# Nanobody binding to a DUF2442 domain-containing protein from Pseudomonadota

Target: MAIQATVTTVYGEERLLYIRLNNMETSNHGVTSQAKFRGFLSMEAYDNKNHFMWEQDIEFIADVSQPLWPQAYEALKAEADLTDAVDLMD

Starting nanobody, numbered sequentially along the chain: QVQLVESGGGSVQAGGSLRLSCVASGDISSLLHVGWFRQAPGKEREGVAALYLYDSSTYYADSVKGRFTVSLDNAKNTVYLQMNSLKPEDTALYYCAANDADSSSRSSIDDIDYWGQGTQVTVSA

Predicted starting complex, target first:
Amino acid sequence: MAIQATVTTVYGEERLLYIRLNNMETSNHGVTSQAKFRGFLSMEAYDNKNHFMWEQDIEFIADVSQPLWPQAYEALKAEADLTDAVDLMD
Amino acid sequence: QVQLVESGGGSVQAGGSLRLSCVASGDISSLLHVGWFRQAPGKEREGVAALYLYDSSTYYADSVKGRFTVSLDNAKNTVYLQMNSLKPEDTALYYCAANDADSSSRSSIDDIDYWGQGTQVTVSA
Repeated sequence: MAIQATVTTVYGEERLLYIRLNNMETSNHGVTSQAKFRGFLSMEAYDNKNHFMWEQDIEFIADVSQPLWPQAYEALKAEADLTDAVDLMD
Repeated sequence: QVQLVESGGGSVQAGGSLRLSCVASGDISSLLHVGWFRQAPGKEREGVAALYLYDSSTYYADSVKGRFTVSLDNAKNTVYLQMNSLKPEDTALYYCAANDADSSSRSSIDDIDYWGQGTQVTVSA
């Protein structure tokens, strides 16, 4: 699961990146969950194991009775204001 | 550890050219990008140009596009900023900057891992 969205780099460049969930931590007691997302220059860059160039940590309250990854991606879109985000599926 | 040392600053008349150099030393094999920022008196530090190392793509701020060129000499571990058609508004302290793979790359200037000490560029009318 991944998204493609425009982010602002440290130089002030608006750049379209391939963004993936890197890791997530979820508690059984409804405590704030955390997810780390990483942005790559492209899907090819990710597949070639090139390093990420953008990273965002997201906090959200997960419904642990439902799939967790889709919830993390929706939280990212909302918090980082990724208005042009496009879901990338197999 | 990475160290960045700038040189090549100086005074020039409007319309002139300068080339800045940034020599990188230390554990540079994992650098993700190297680039240039500038800060004019009384203004915030702003991004000028960047070179993304693993795909060689470049970025230029609109104010310098077409006039400035960033390049890399791998043999000398040196990043250059060629500045042509200089204007008085290009007057600033110019900093070399870089991030490496062991740190978070984020959208904030506060997330830059390495800074040089800067080199002054002064463009007179």

All structures and binding changes here come from computation, not experiment.

## CDR2 and CDR3 near target V10 and H51

The first mutant of the starting nanobody is Y52L+A101G+S108T. Binder Y52 hydrogen-bonds to target T9 and E13 and lies against R15 and M53. Binder A101 makes a backbone hydrogen bond to target H51, and binder S108 grazes target V10. Predicted binding is reduced, with no reliable binding position. Losing the tyrosine's ring and hydroxyl is a plausible cause, though not isolated. The start remains the template, the best design so far and the basis of the next mutant.

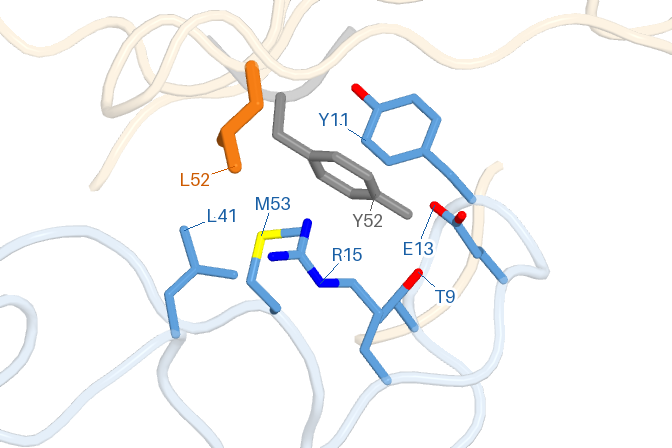
Y52L near target T9, E13, R15 and M53, with the old side chain gray, the new one orange and target residues blue. Dashes in these pictures mark polar contacts in a single prediction; a bond that most other predictions lack is treated as absent in the text.

D111Q replaces a CDR3 aspartate that has no lasting target contact. Predicted binding improves, and this mutant becomes the template. Q111 rests against target V10 and F52, where a longer, neutral side chain probably suits the nonpolar surface better. The nanobody also shifts: its L32 gains target L41 and N50, its H33 gains target M53, and its Y52 loses the bond to target T9.

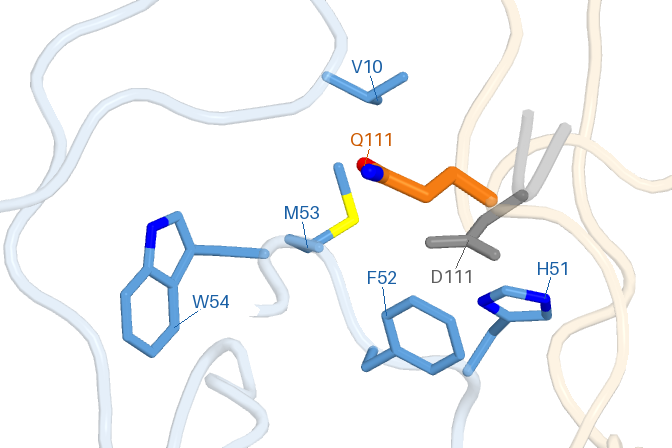
D111Q beside target V10, H51 and F52.

In I112W+D113Q, the binder's isoleucine contacts target V10 and its aspartate hydrogen-bonds to target H51. Predicted binding falls sharply, and no clear docking emerges. Tryptophan may be too bulky beside the valine, or glutamine may fail to keep the histidine bond.

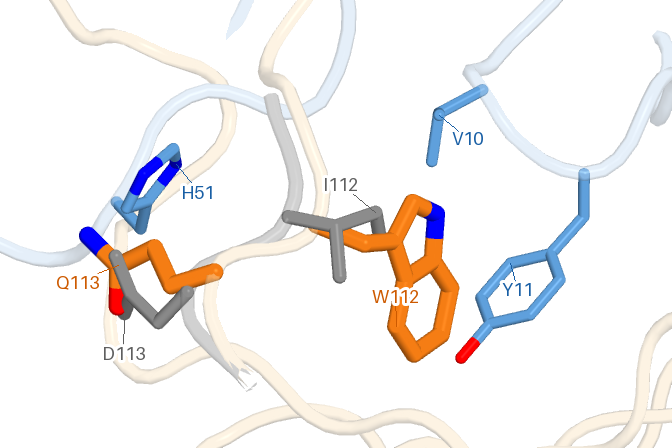
I112W+D113Q near target V10, Y11 and H51.

D110G alters a binder residue whose backbone hydrogen-bonds to target H51. The result is reduced predicted binding. G110 makes no stable contact, binder N99 and D113 lose target H51, and binder Q111 loses target F52. Glycine's flexibility may loosen this whole stretch of CDR3.

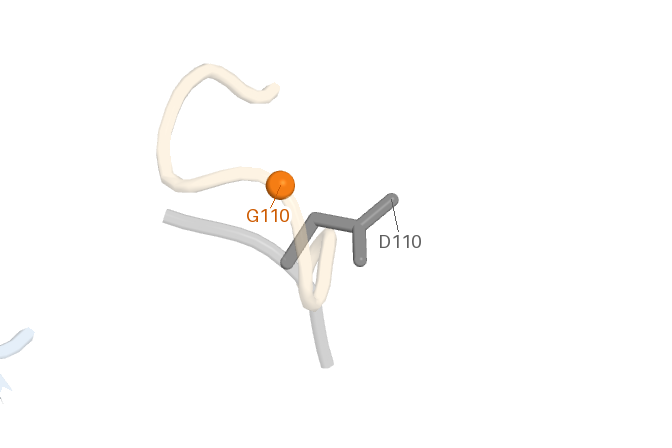
D110G, with no target residue near enough to be drawn.

D102G removes a CDR3 side chain that only brushes target K49. Predicted binding is greatly reduced. The nanobody moves, leaving G102 just within reach of target E55. Binder Y52 regains its bond to target T9, but binder L32 and Y54 lose target L41, and Y54 also loses a hydrogen bond to target S42. The aspartate may matter mainly for loop shape.

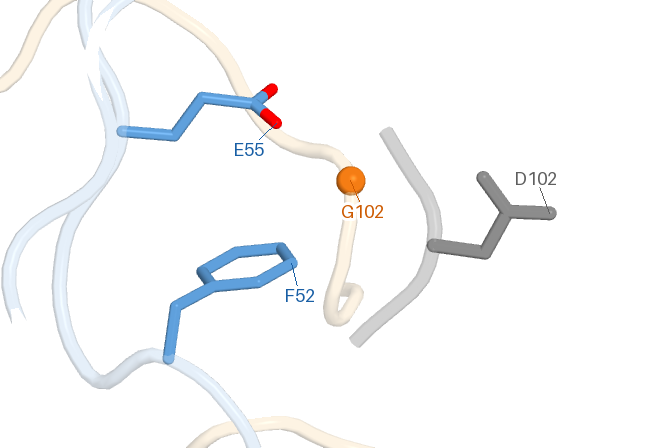
D102G near target F52 and E55.

Next comes S103H+S107W+I112W. Binder S103 touches target H51 and shares a backbone hydrogen bond with K49, binder S107 skims target R38, and binder I112 meets target V10. Predicted binding drops steeply, with no dependable complex. These larger rings may crowd CDR3 together or individually.

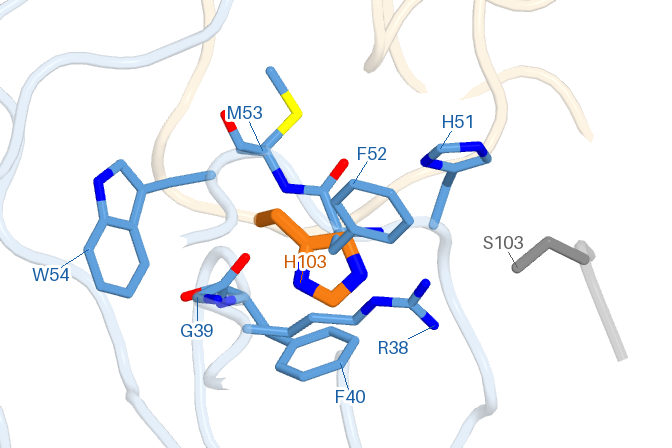
S103H near target R38, H51, F52 and M53.

## CDR1 and its neighbors at target Y11, R15 and L41

L32D+Y52H+D55K spans CDR1 and CDR2. Binder L32 lies against target L41, N50 and H51. Binder Y52 bonds to target E13 and touches R15, L41 and M53, while binder D55 forms a salt bridge with target R15. Predicted binding is much reduced, and the mutant finds no settled position. Likely problems include a charge beside the target's leucine and a lysine facing its arginine.

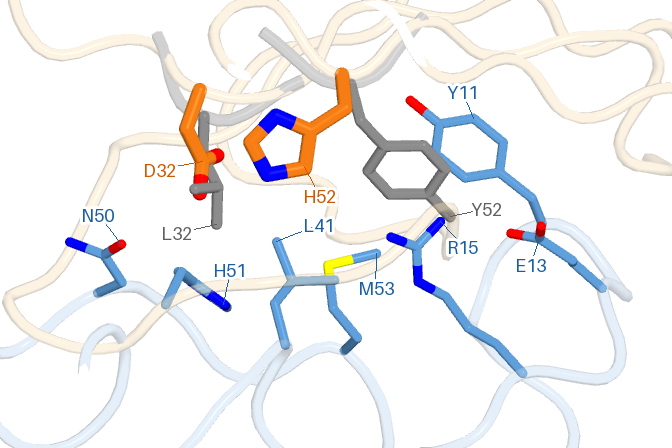
Y52H and L32D near target E13, R15, L41, N50 and H51.

In L32F+Y59K+D100Y, binder L32 starts with those same contacts. Binder Y59 covers target Y11, G12 and E13 and hydrogen-bonds to the G12 backbone, and binder D100 grazes target H51. A large reduction in predicted binding follows, without a credible docking. The new rings may not fit, and lysine lacks Y59's flat surface.

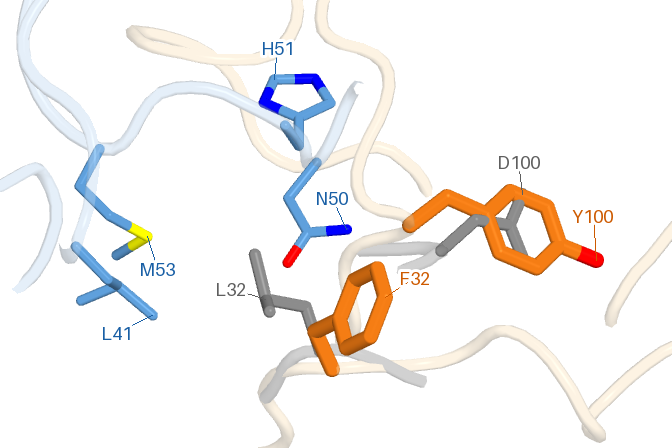
L32F and D100Y near target L41, N50, H51 and M53.

G35D+S104D+S107D introduces aspartates. The backbone of binder G35 hydrogen-bonds to target Y11, while binder S104 and S107 lightly touch target K49 and R38, respectively. Predicted binding declines greatly, and placement becomes uncertain. Despite the nearby positive residues, extra acid may suit this generally acidic target poorly, and position 35 may lack room for a side chain.

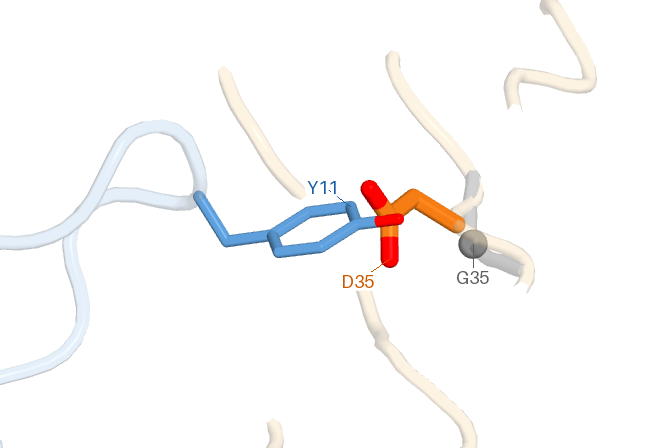
G35D beside target Y11.

## CDR3 and CDR2 along target H51 to W54

D100S+A101E moves an acidic group one place along CDR3. Binder D100 is at the edge of target H51, and the backbone of binder A101 now bonds to target N50. Predicted binding is improved, so both mutations join the template. S100 has no persistent contact, while E101 leans on target H51. In the shifted complex, binder L32 trades target L41 and N50 for M53, and binder H33 loses target M53. Binder Y54 gains target N50 and a bond to the H51 backbone. The gain may come from this repositioning rather than either side chain's own contacts.

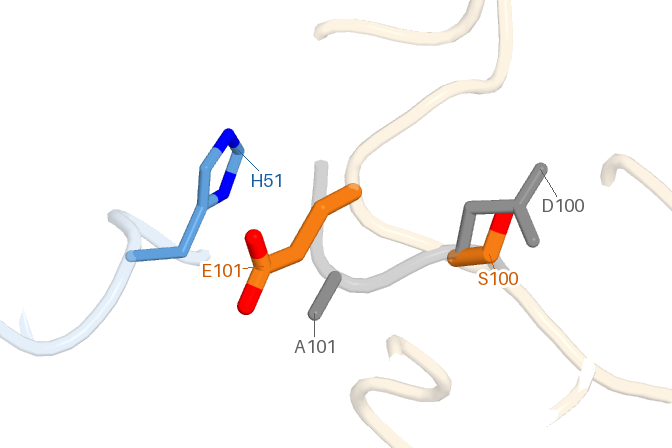
A101E and D100S beside target H51.

S108P+I112H changes a binder serine that now hydrogen-bonds to the backbone of target V10 and M53, and an isoleucine resting on target V10 and Y11. Predicted binding is far lower, with no trustworthy arrangement. Proline cannot donate a backbone hydrogen bond and restricts the loop, while histidine may match the nonpolar patch poorly.

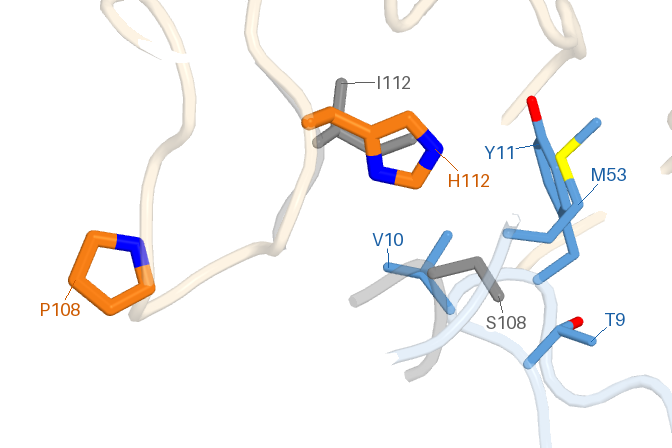
I112H and S108P near target T9, V10, Y11 and M53.

Y59I replaces the CDR2 tyrosine lying across target Y11 and E13. This alone greatly reduces predicted binding and leaves the docking unresolved. A branched aliphatic side chain apparently cannot substitute for the tyrosine's broad ring and hydroxyl.

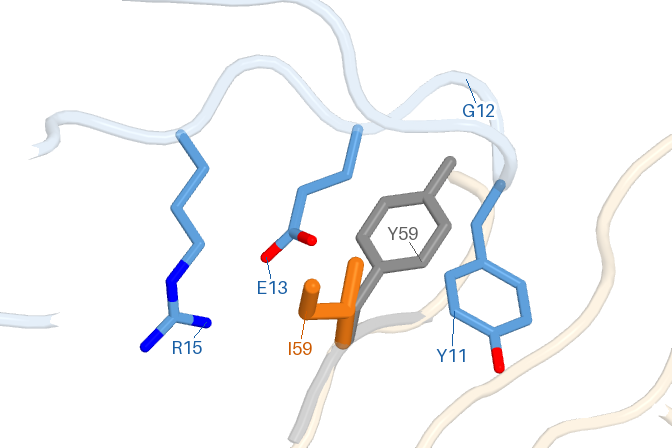
Y59I near target Y11, G12, E13 and R15.

In V34H+A50N+Y52V, binder V34 brushes target Y11 and binder A50 sits against it. Binder Y52 bonds to target E13 and contacts R15 and L41. Predicted binding is strongly reduced, and no convincing complex forms. Larger polar residues may crowd the Y11 site, and valine cannot supply the bond to E13.

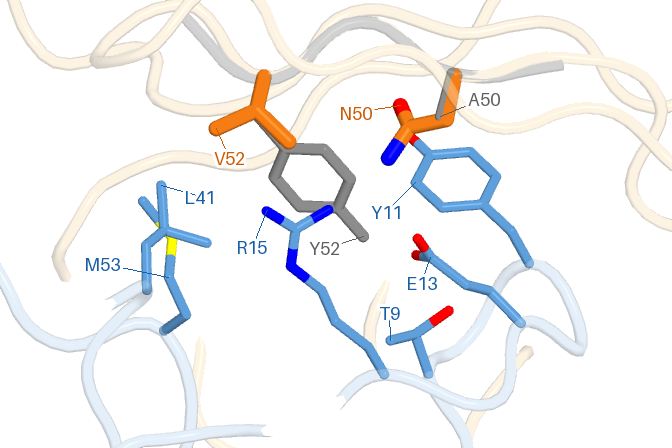
Y52V and A50N near target Y11, E13, R15 and L41.

D55E+R106I lengthens the binder's salt-bridge partner for target R15 and removes an arginine that touches target E55 but sits near the like-charged R38. Predicted binding is essentially unchanged, and the template stays. The binder's new E55 leaves R15 for target L41 and a hydrogen bond to N50. Binder I106 contacts target T9 and M53 and makes backbone bonds with V10 and M53, but binder Y54 loses target L41, M53 and its H51 backbone bond. Gains and losses may cancel.

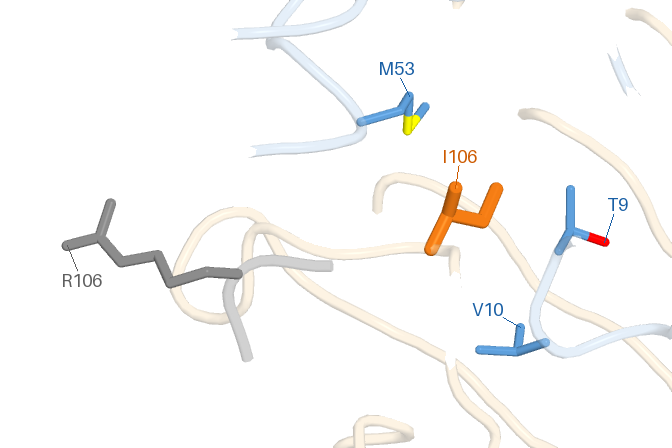
R106I near target T9, V10 and M53.

E101A+S108T restores alanine where binder E101 meets target H51, and adds a methyl to the serine bonded to the backbone of target V10 and M53. Predicted binding holds about level, so neither mutation is kept. A101 still touches H51, and T108 keeps the M53 bonds but not the V10 bond. Binder Y54 loses its bond to the target H51 backbone. The glutamate's charge therefore seems dispensable here.

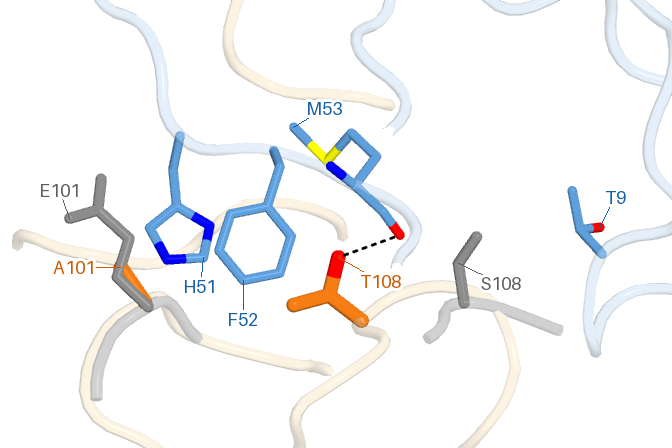
S108T and E101A near target T9, H51, F52 and M53.

Y54L+S108N+I109P touches both loops. Binder Y54 contacts target L41, N50, H51 and M53 and bonds to the H51 backbone. Binder S108 bonds to the backbone of target V10 and M53, and binder I109 lies against target V7 and W54. Predicted binding falls a long way, with no well-defined position. Leucine offers less surface and no hydroxyl, and proline may distort CDR3.

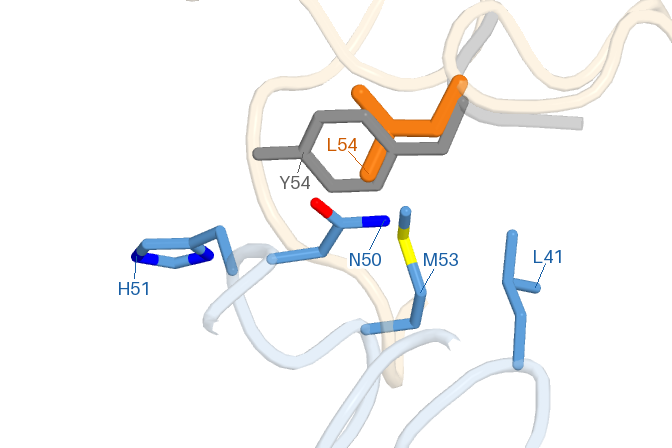
Y54L near target L41, N50, H51 and M53.

S107N+S108R+I109V changes consecutive CDR3 residues. Binder S107 skims target M53, W54 and E55, S108 holds its backbone bonds to target V10 and M53, and I109 contacts target V7 and W54. Predicted binding improves, making this the template. N107 hydrogen-bonds to target R38, and V109 nestles against target F52, M53 and W54. R108 has no lasting contact, so the serine's bonds are evidently replaceable. Binder Y52 gains target M53, while binder Y54 exchanges target H51 and M53 for A45 and a hydrogen bond to N48. A better-seated loop could explain the gain, but no single mutation can be credited.

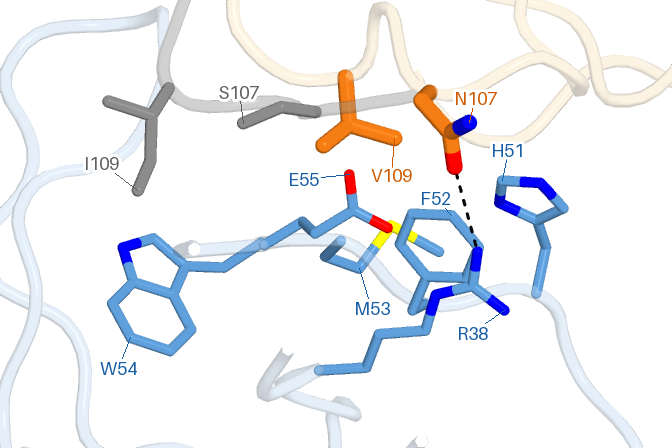
I109V and S107N near target R38, F52, M53 and W54.

In D55M+Y59H+V109S, binder D55 pairs with target R15, binder Y59 covers target Y11 and E13, and binder V109 sits on target F52, M53 and W54. Predicted binding is greatly reduced. The nanobody shifts, with M55 against target L41, H51 and M53, and H59 keeping only target E13. S109 hydrogen-bonds to target Q56 and the E55 backbone, and binder Y52 loses target Y11 and R15. The new polar bonds probably cannot repay the lost salt bridge and nonpolar contacts.

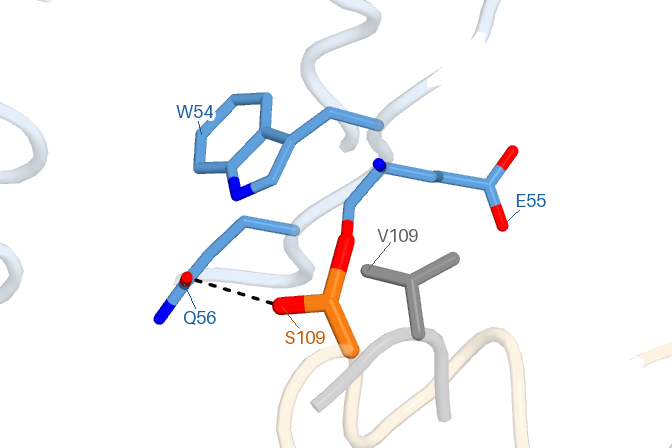
V109S near target W54, E55 and Q56.

S105G trims a CDR3 serine with no consistent target contact. Predicted binding decreases sharply. G105 only grazes target H51, and the contacts do not explain the loss; added loop flexibility is one possibility.

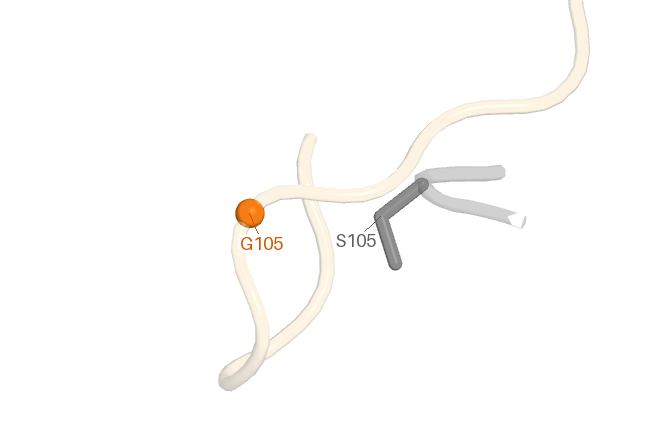
S105G, with no target residue close enough to appear.

## The interface as a whole

The best design carries D100S+A101E+S107N+S108R+I109V+D111Q, all in CDR3. Its predicted binding is much improved over the start, although the modelled interface is only moderately certain.

Final nanobody: QVQLVESGGGSVQAGGSLRLSCVASGDISSLLHVGWFRQAPGKEREGVAALYLYDSSTYYADSVKGRFTVSLDNAKNTVYLQMNSLKPEDTALYYCAANSEDSSSRNRVDQIDYWGQGTQVTVSA

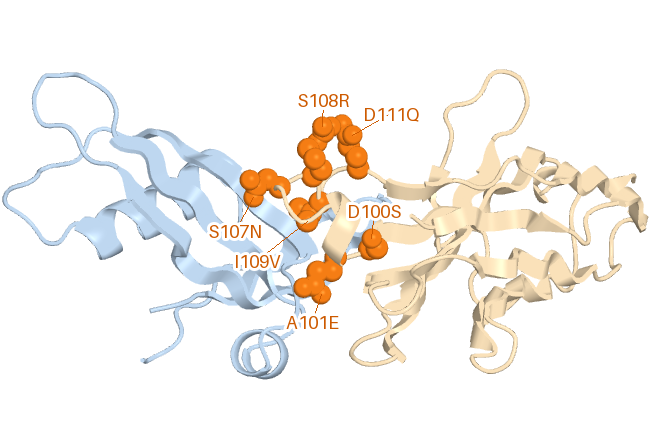
The final complex, with the target pale blue, the binder pale orange and side chains that differ from the start as orange spheres.

The predictions favor a close enclosure of target Y11 by binder H33, F37, A50, Y52, Y59 and I112. Tyrosine at binder position 59 has the most direct support, since replacing it alone with isoleucine is very costly. The other preferences rest largely on combined mutations and modelled contacts. They favor tyrosine at binder position 52, bonding to target E13, and at 54, reaching target L41 and N48. Binder D55 and S57 give target R15 acidic and polar partners, though one mutant loses the salt bridge without net cost.

The predictions also favor moderate-sized aliphatic side chains on the target's nonpolar patches: binder L32 at target H51 and M53, binder V109 at target F52 to W54, and binder I112 at target V10. Neutral glutamine is preferred to aspartate at binder position 111, and binder N107 offers target R38 a hydrogen bond.

They disfavor glycine at binder positions 102, 105 and 110, even where the original residue has little contact with the target. Combinations that put prolines or bulky rings into CDR3, or larger polar residues beside target Y11, are also best avoided.